A phenylalanine, the second of an adjacent pair, sits in a loop of scallop (Pectinidae) perlucin, the target of this series. The site around it takes in further nonpolar loop residues and a helix bearing a tryptophan and an arginine. All structures and binding effects described here were computed, and none was measured.

Target sequence: MMRSILSLITVLAPLIQACPPGWKENGEHCYFFSLETGTWAYAGSYCRNFNAKLAEPMEAADVVFIDTAVKSTHPRIGEYYLGGGDFFIEGEWIWASTLSPITNANWSPGEPNDLAGREDCLGVVLSGLWNDVPCNISLPFVCELENDFGQETIG

Starting minibinder, 93 residues: DMEIIKALLKIMAEVIELLKENPYNLEIIYNLIEKFFLFQQRVEEIVEESDMSEEEKENVYEDVEEFEKKFKKTMRRIFKLFREKEAEDELNQ

Co-folded model of the target and the binder:
């Protein structure tokens, strides 16, 4: 009797989706809002240590989620790095992992302005607007990971 | 210090040659973008921490700028080829 009940409980255990500790879930993605700062390259390497990438929010819901989280997580620091830039052709903004055009940008007024000619990286400011920023300054950053447990529960 | 910068420039040139052999590999392209910015950061650190004269700093920045122009030109060509391939694939649906 008890062994059968334990077997049913084990089989019926919920397939609970979980992001790694310290990461925030939104749909099929997990997001990490860093406390440390780094250059764009440091941030990318940091995210890869967790099998993640700098965030590339392509859907409006993802943009809204990141905007909300940025406003609540780091009120002191003005910008976060995202995983985009106009690295190859000035003015042609792309997501780094896919080289796909950024079509959903929410640019700040007057942006992108490419001050100093080395503002080839994408940032999100606390207002939720996007800015072109130097890739060599230290900013906090957002990592993105696909929700691993969501993949296991597809079926 | 000048020798370290020359070594970094040589390494970056070799990485570009690897990319020419694999022009549609997104992972290699992403890593090259990161390595390019790490290279820029490392050069600035070396110049800032060195006792280089202003003339030596100017020469370093000229060499680096020449390399940056060549790197961006190569990456632009590969990126345009990648976009043309994606556009062609979409038209063939």

The binder met the target with its second and third helices. Helix 2 ran across the target's Trp40 and Arg48, helix 3 lay against its Ile89, and both reached that phenylalanine, Phe88. Each candidate was made from the best design so far, the incumbent, and compared with it.

With F67L in place, the binder was predicted to outbind the starting design. Neither side chain at this helix 3 position held a steady contact with the target. The binder's Phe71, however, settled against target Phe88, while helix 2 lost contacts with target Phe87, Leu99 and Cys135. The benefit was probably indirect, through a shift in helix packing. This candidate became the incumbent.

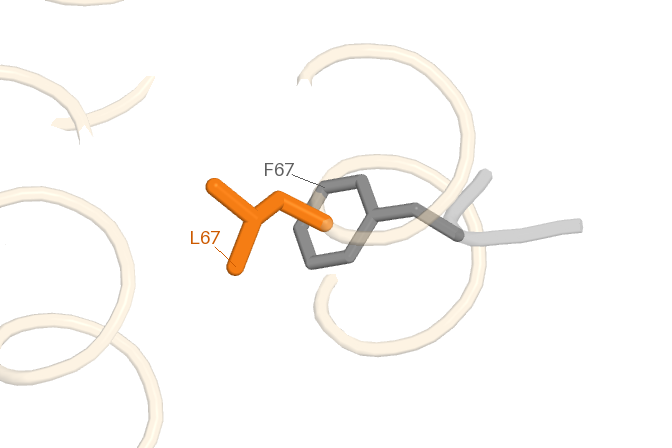
F67L, with the old side chain in gray and the new in orange; target residues, blue in the close-ups, are here too distant to be drawn. Each close-up shows one of several predicted models, with close polar atoms joined by dashes; some don't hold up in repeat predictions, and the text doesn't count them.

The Y30K variant was, by prediction, a far weaker binder than the incumbent. Tyr30, on helix 2, had rested against the target's Lys53, Ala96 and Ser97. The variant could not be placed reliably on the target, but losing the ring and bringing a positive charge near Lys53 are both plausible causes.

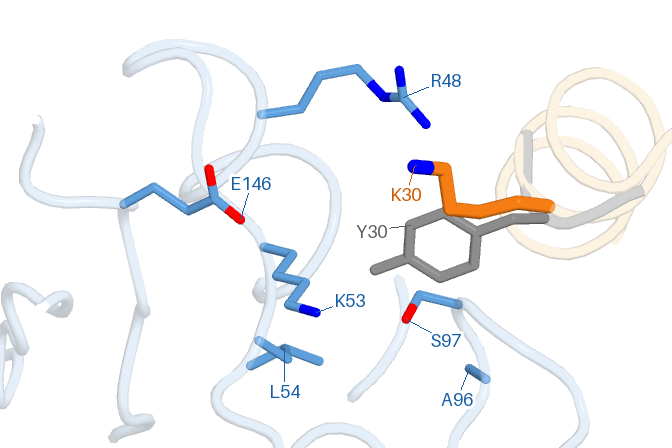
Y30K, with target Arg48, Lys53, Ala96 and Ser97.

Against the target, the L26N variant was computed to perform worse than the incumbent. Leu26 of helix 2 had covered target Thr98 and Leu99, whereas asparagine only grazed Ser97 and Thr98. A polar amide probably suited this patch poorly, even though the binder's Ile29 regained contact with Leu99.

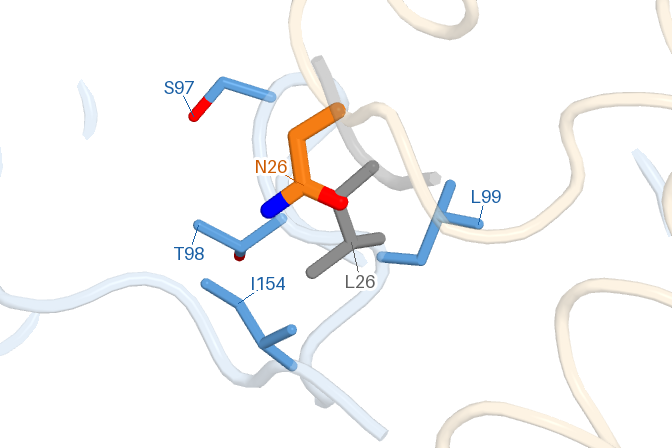
L26N, with target Ser97, Thr98 and Leu99.

Predicted affinity for M75N was severely compromised. Met75, on helix 3, had lain against target Phe88, and no dependable arrangement of the complex emerged with asparagine. Methionine molds readily to an aromatic ring, which a shorter, polar side chain was presumably unable to do.

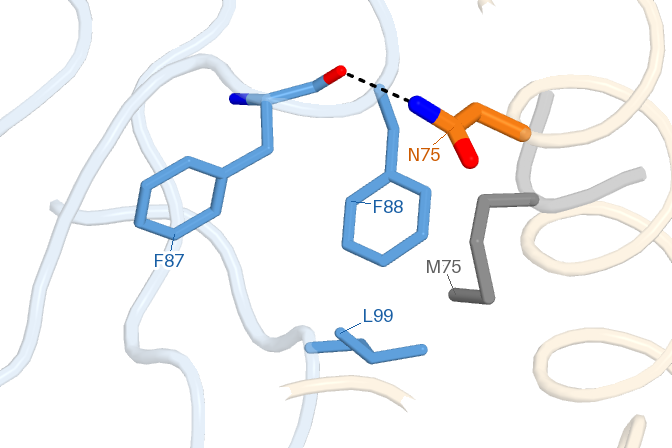
M75N, with target Phe87, Phe88 and Leu99.

Modelled binding strength for I78P was lower than for the incumbent. The binder's Ile78 had only brushed target Leu99, so little direct contact was at stake. With proline, though, the binder's Arg76 lost both its packing against target Phe88 and its hydrogen bond to that residue's backbone, suggesting a distortion of helix 3.

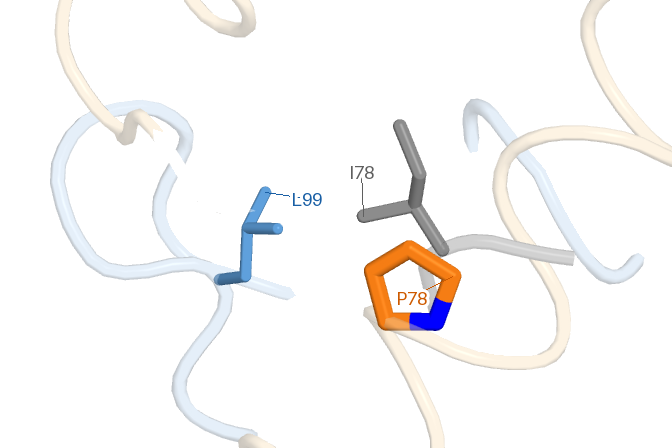
I78P, with target Leu99.

Under K72M+F79K, predicted binding was far worse. On helix 3, Lys72 had formed a salt bridge with target Asp120, and Phe79 had covered target Ile89 and Ile94. The variant had no trustworthy placement. The removal of an ion pair, the arrival of a charge on a nonpolar patch, or both could have been responsible.

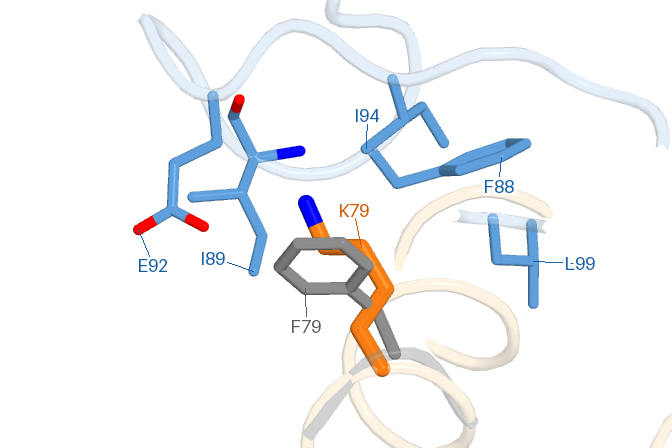
F79K, laid onto the earlier design's pose, with target Phe88, Ile89, Ile94 and Leu99.

With Y30F in place, the binder was predicted to match the incumbent, which was retained. Phenylalanine kept the tyrosine's contacts with target Lys53, Ala96 and Ser97. Set beside the lysine result, this suggested that the ring mattered and that the hydroxyl was dispensable in this background.

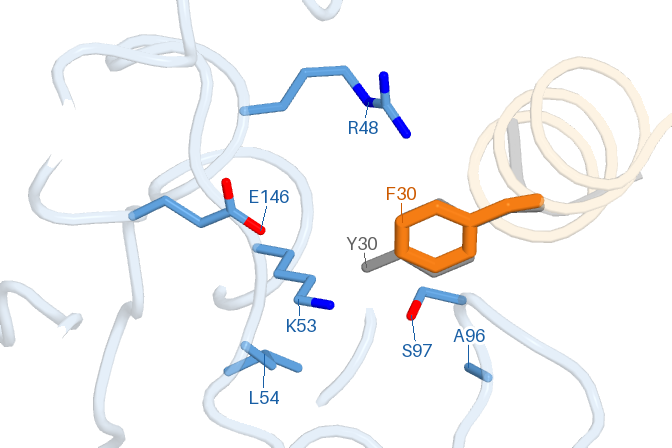
Y30F, with target Lys53, Leu54, Ala96 and Ser97.

The E34L variant was computed to be a far stronger binder than the incumbent. Glu34, on helix 2, had touched target Gly44 and formed a salt bridge with Arg48. Leucine gave up the charge and fitted against Trp40, Gly44 and Arg48. The binder's Tyr30 also gained contact with Arg48 and a hydrogen bond to the backbone of target Leu54. Glycine leaves an open space on a helix, and filling it with a nonpolar group beside a tryptophan was apparently worth more than the ion pair. E34L was carried forward.

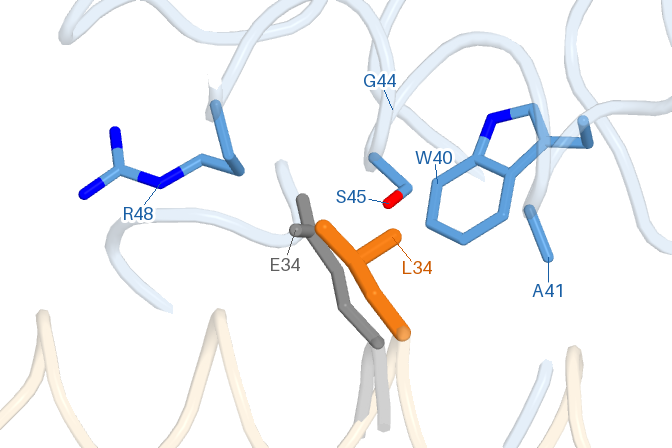
E34L, with target Trp40, Gly44 and Arg48.

The Q41M+R76P variant performed far worse than the incumbent in the predictions. Methionine on helix 2 still touched target Thr39 but lacked the glutamine's hydrogen bond to it. Proline stayed against target Phe88 and Ile89 but lacked the arginine's hydrogen bond to the Phe88 backbone, and may have strained helix 3. The binder's Leu38 and Met75 also parted from target Tyr42 and Leu99, respectively. The cost could not be assigned to either substitution alone.

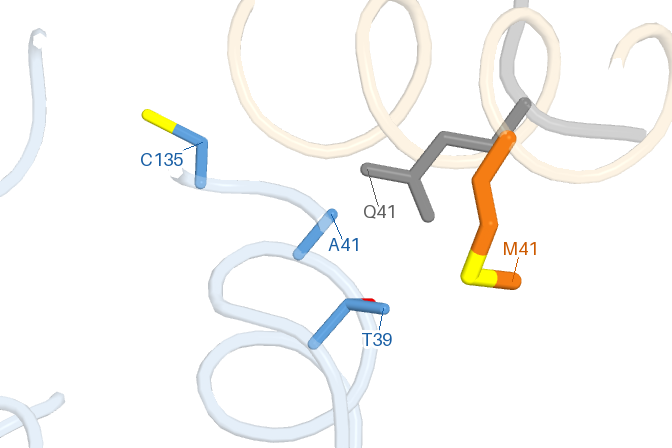
Q41M, with target Thr39, Ala41 and Cys135.

Computed affinity for I29V+K69E was essentially unaltered, and the incumbent stood. Valine on helix 2 skimmed target Leu99 as isoleucine had, and position 69 on helix 3 made no lasting target contact with either charge. The binder's Glu68 came near the like-charged target Glu119 without an evident net penalty.

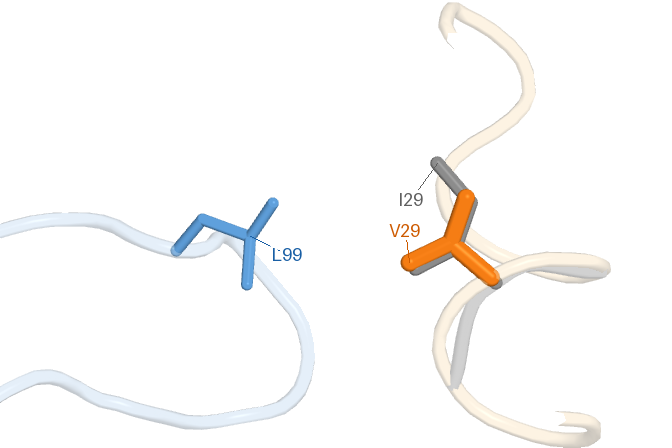
I29V, with target Leu99.

Predicted binding strength for F79I+F82K was higher than for the incumbent. On helix 3, Phe79 had contacted target Ile89, Ile94 and Leu99, whereas isoleucine engaged Phe88 and Leu99. Lys82 preserved the phenylalanine's contact with Leu99 and added a hydrogen bond to target Ser100. Lysine may suit the edge of a nonpolar patch because its hydrocarbon stem ends in a polar tip. The substitutions were not tested separately, and both passed into the new incumbent.

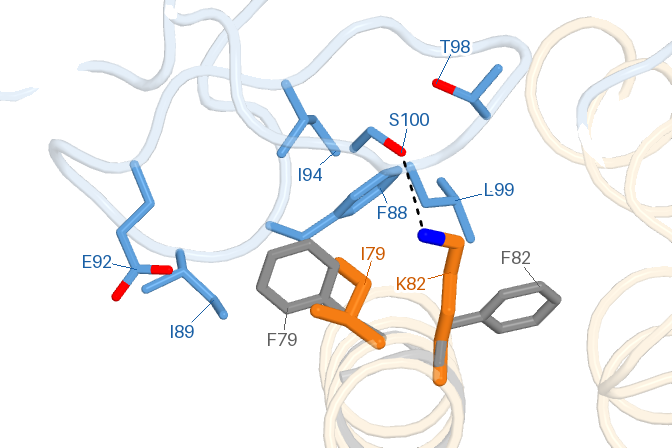
F79I+F82K, with target Phe88, Ile89, Ile94, Leu99 and Ser100.

Under L38G, modelled binding was about the same, and the substitution was not kept. Leu38 of helix 2 had leaned on target Ala41 and Tyr42, while glycine scarcely reached Ala41. Either those contacts were worth little, or a new one between the binder's Ile33 and target Trp40 offset their loss.

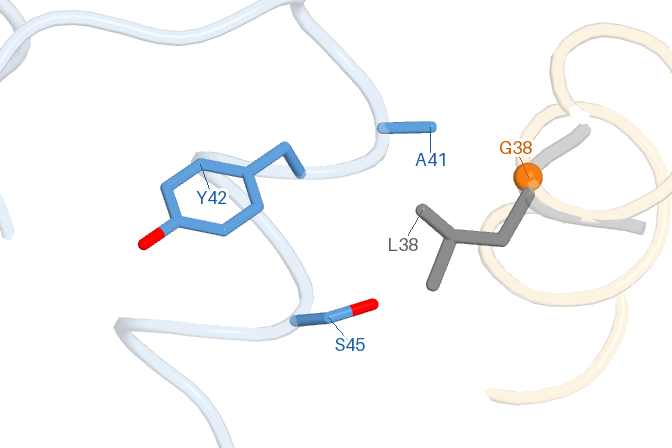
L38G, with target Ala41, Tyr42 and Ser45.

With L26M+L34Y in place, the binder was expected to underperform the incumbent. Methionine retained the contacts with target Thr98 and Leu99. Tyrosine kept target Trp40 and Gly44 but exchanged Arg48 for Leu54. Its ring may have been too bulky for the space over Gly44, although a cost from the more flexible methionine could not be excluded.

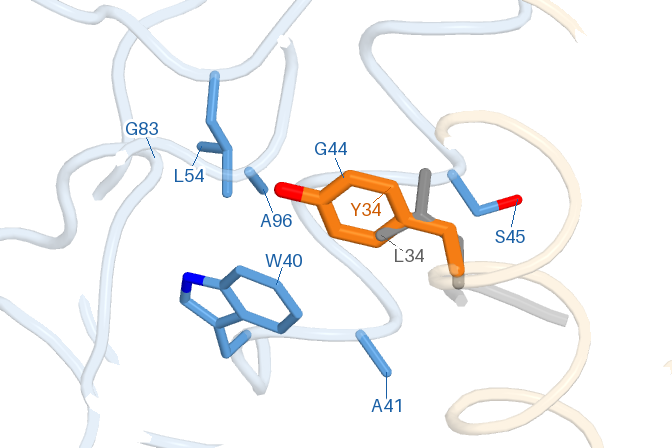
L34Y, with target Trp40, Gly44 and Leu54.

The Y30F+M75F variant was modelled as a weaker binder than the incumbent. Phe30 kept the tyrosine's packing and added target Phe149, but could not hydrogen-bond to the Leu54 backbone. Phe75 held target Phe88 and lost Leu99. It is tempting to blame M75F, since Y30F alone had been neutral, but that comparison preceded the bond to Leu54. Either substitution could therefore have contributed.

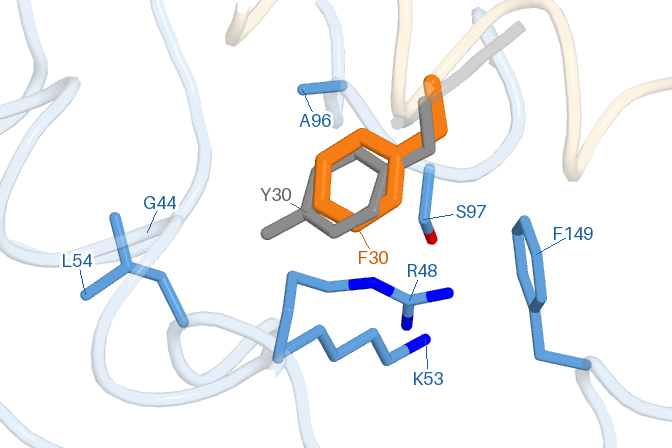
Y30F, with target Arg48, Lys53, Leu54 and Phe149.

Against the target, K72T was predicted to perform on par with the incumbent, which stayed in place. By this stage the binder's Lys72 had only glancing contact with target Phe87, Phe88 and Glu119. Threonine sat against Phe88, and the binder's Leu26 reached target Ile154, but the extra packing brought no discernible advantage.

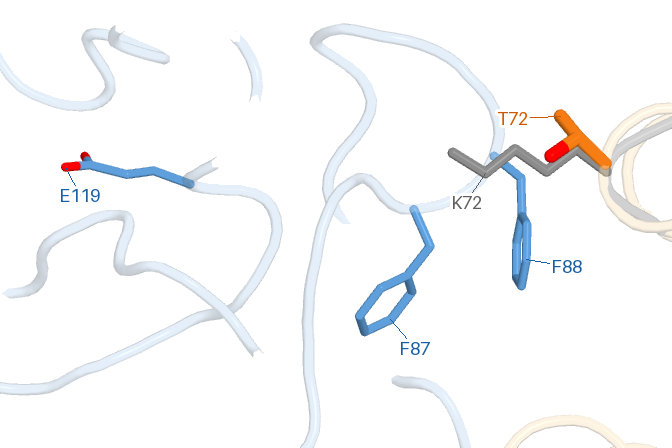
K72T, with target Phe87, Phe88 and Glu119.

Predicted affinity for E27D+K82Y was little changed, and neither substitution was adopted. Aspartate on helix 2 kept the glutamate's salt bridge with target Arg48 but lay near the like-charged Glu146. Tyrosine kept target Leu99 and lost the hydrogen bond to Ser100. Gains elsewhere may have compensated, as the binder's Ile33 met target Trp40 and its Lys72 hydrogen-bonded to the backbone of target Phe87.

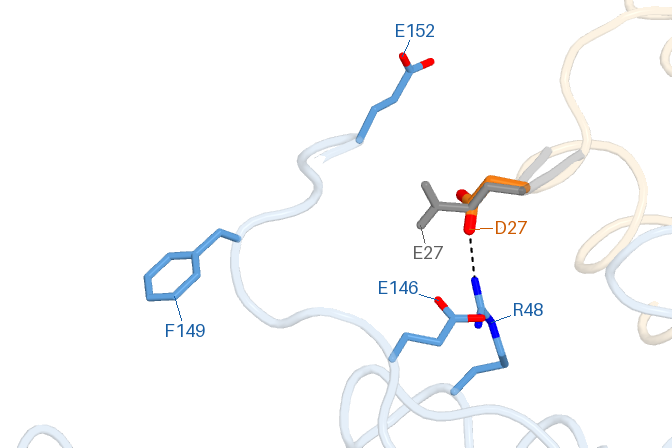
E27D, with target Arg48 and Glu146.

The best design overall carried E34L+F67L+F79I+F82K. It was predicted to bind far better than the starting design, and its interface was modelled with confidence.

Final sequence: DMEIIKALLKIMAEVIELLKENPYNLEIIYNLILKFFLFQQRVEEIVEESDMSEEEKENVYEDVEELEKKFKKTMRRIIKLKREKEAEDELNQ

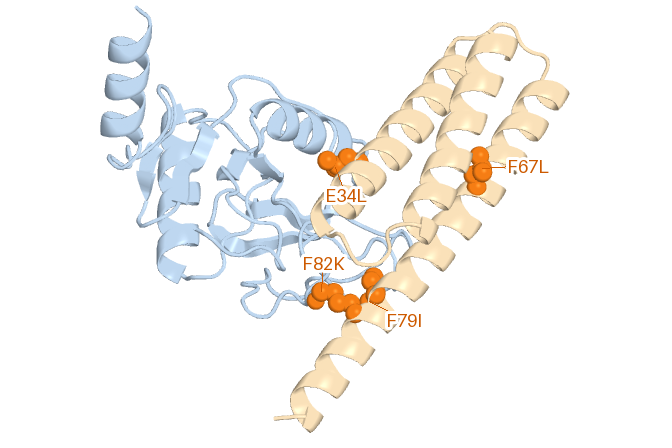
The whole final complex, with the target in pale blue, the binder in pale orange and the side chains that differ from the start as orange spheres.

For this target, the predictions favored a nonpolar binding face edged with polar contacts. On binder helix 2, that meant leucine at 26 against target Thr98 and Leu99, an aromatic ring at 30 against Lys53, Ala96 and Ser97, and especially leucine at 34 among Trp40, Gly44 and Arg48. On helix 3, it meant methionine at 75 and the pairing of isoleucine at 79 with lysine at 82, which together covered target Phe88 and Leu99 and reached Ser100. Leucine at binder position 67 helped without touching the target. The best design also kept hydrogen bonds from its Gln41 and Arg76 and salt bridges from its Glu27 and Arg83, though their individual worth was not isolated.

Binder positions 29, 38, 69 and 72 tolerated the substitutions in the neutral candidates. The predictions disfavored asparagine at 26 or 75, lysine at 30 and proline within helix 3. On the weaker evidence of paired substitutions, they also argued against a charge at 79 and aromatic bulk at 34 or 75.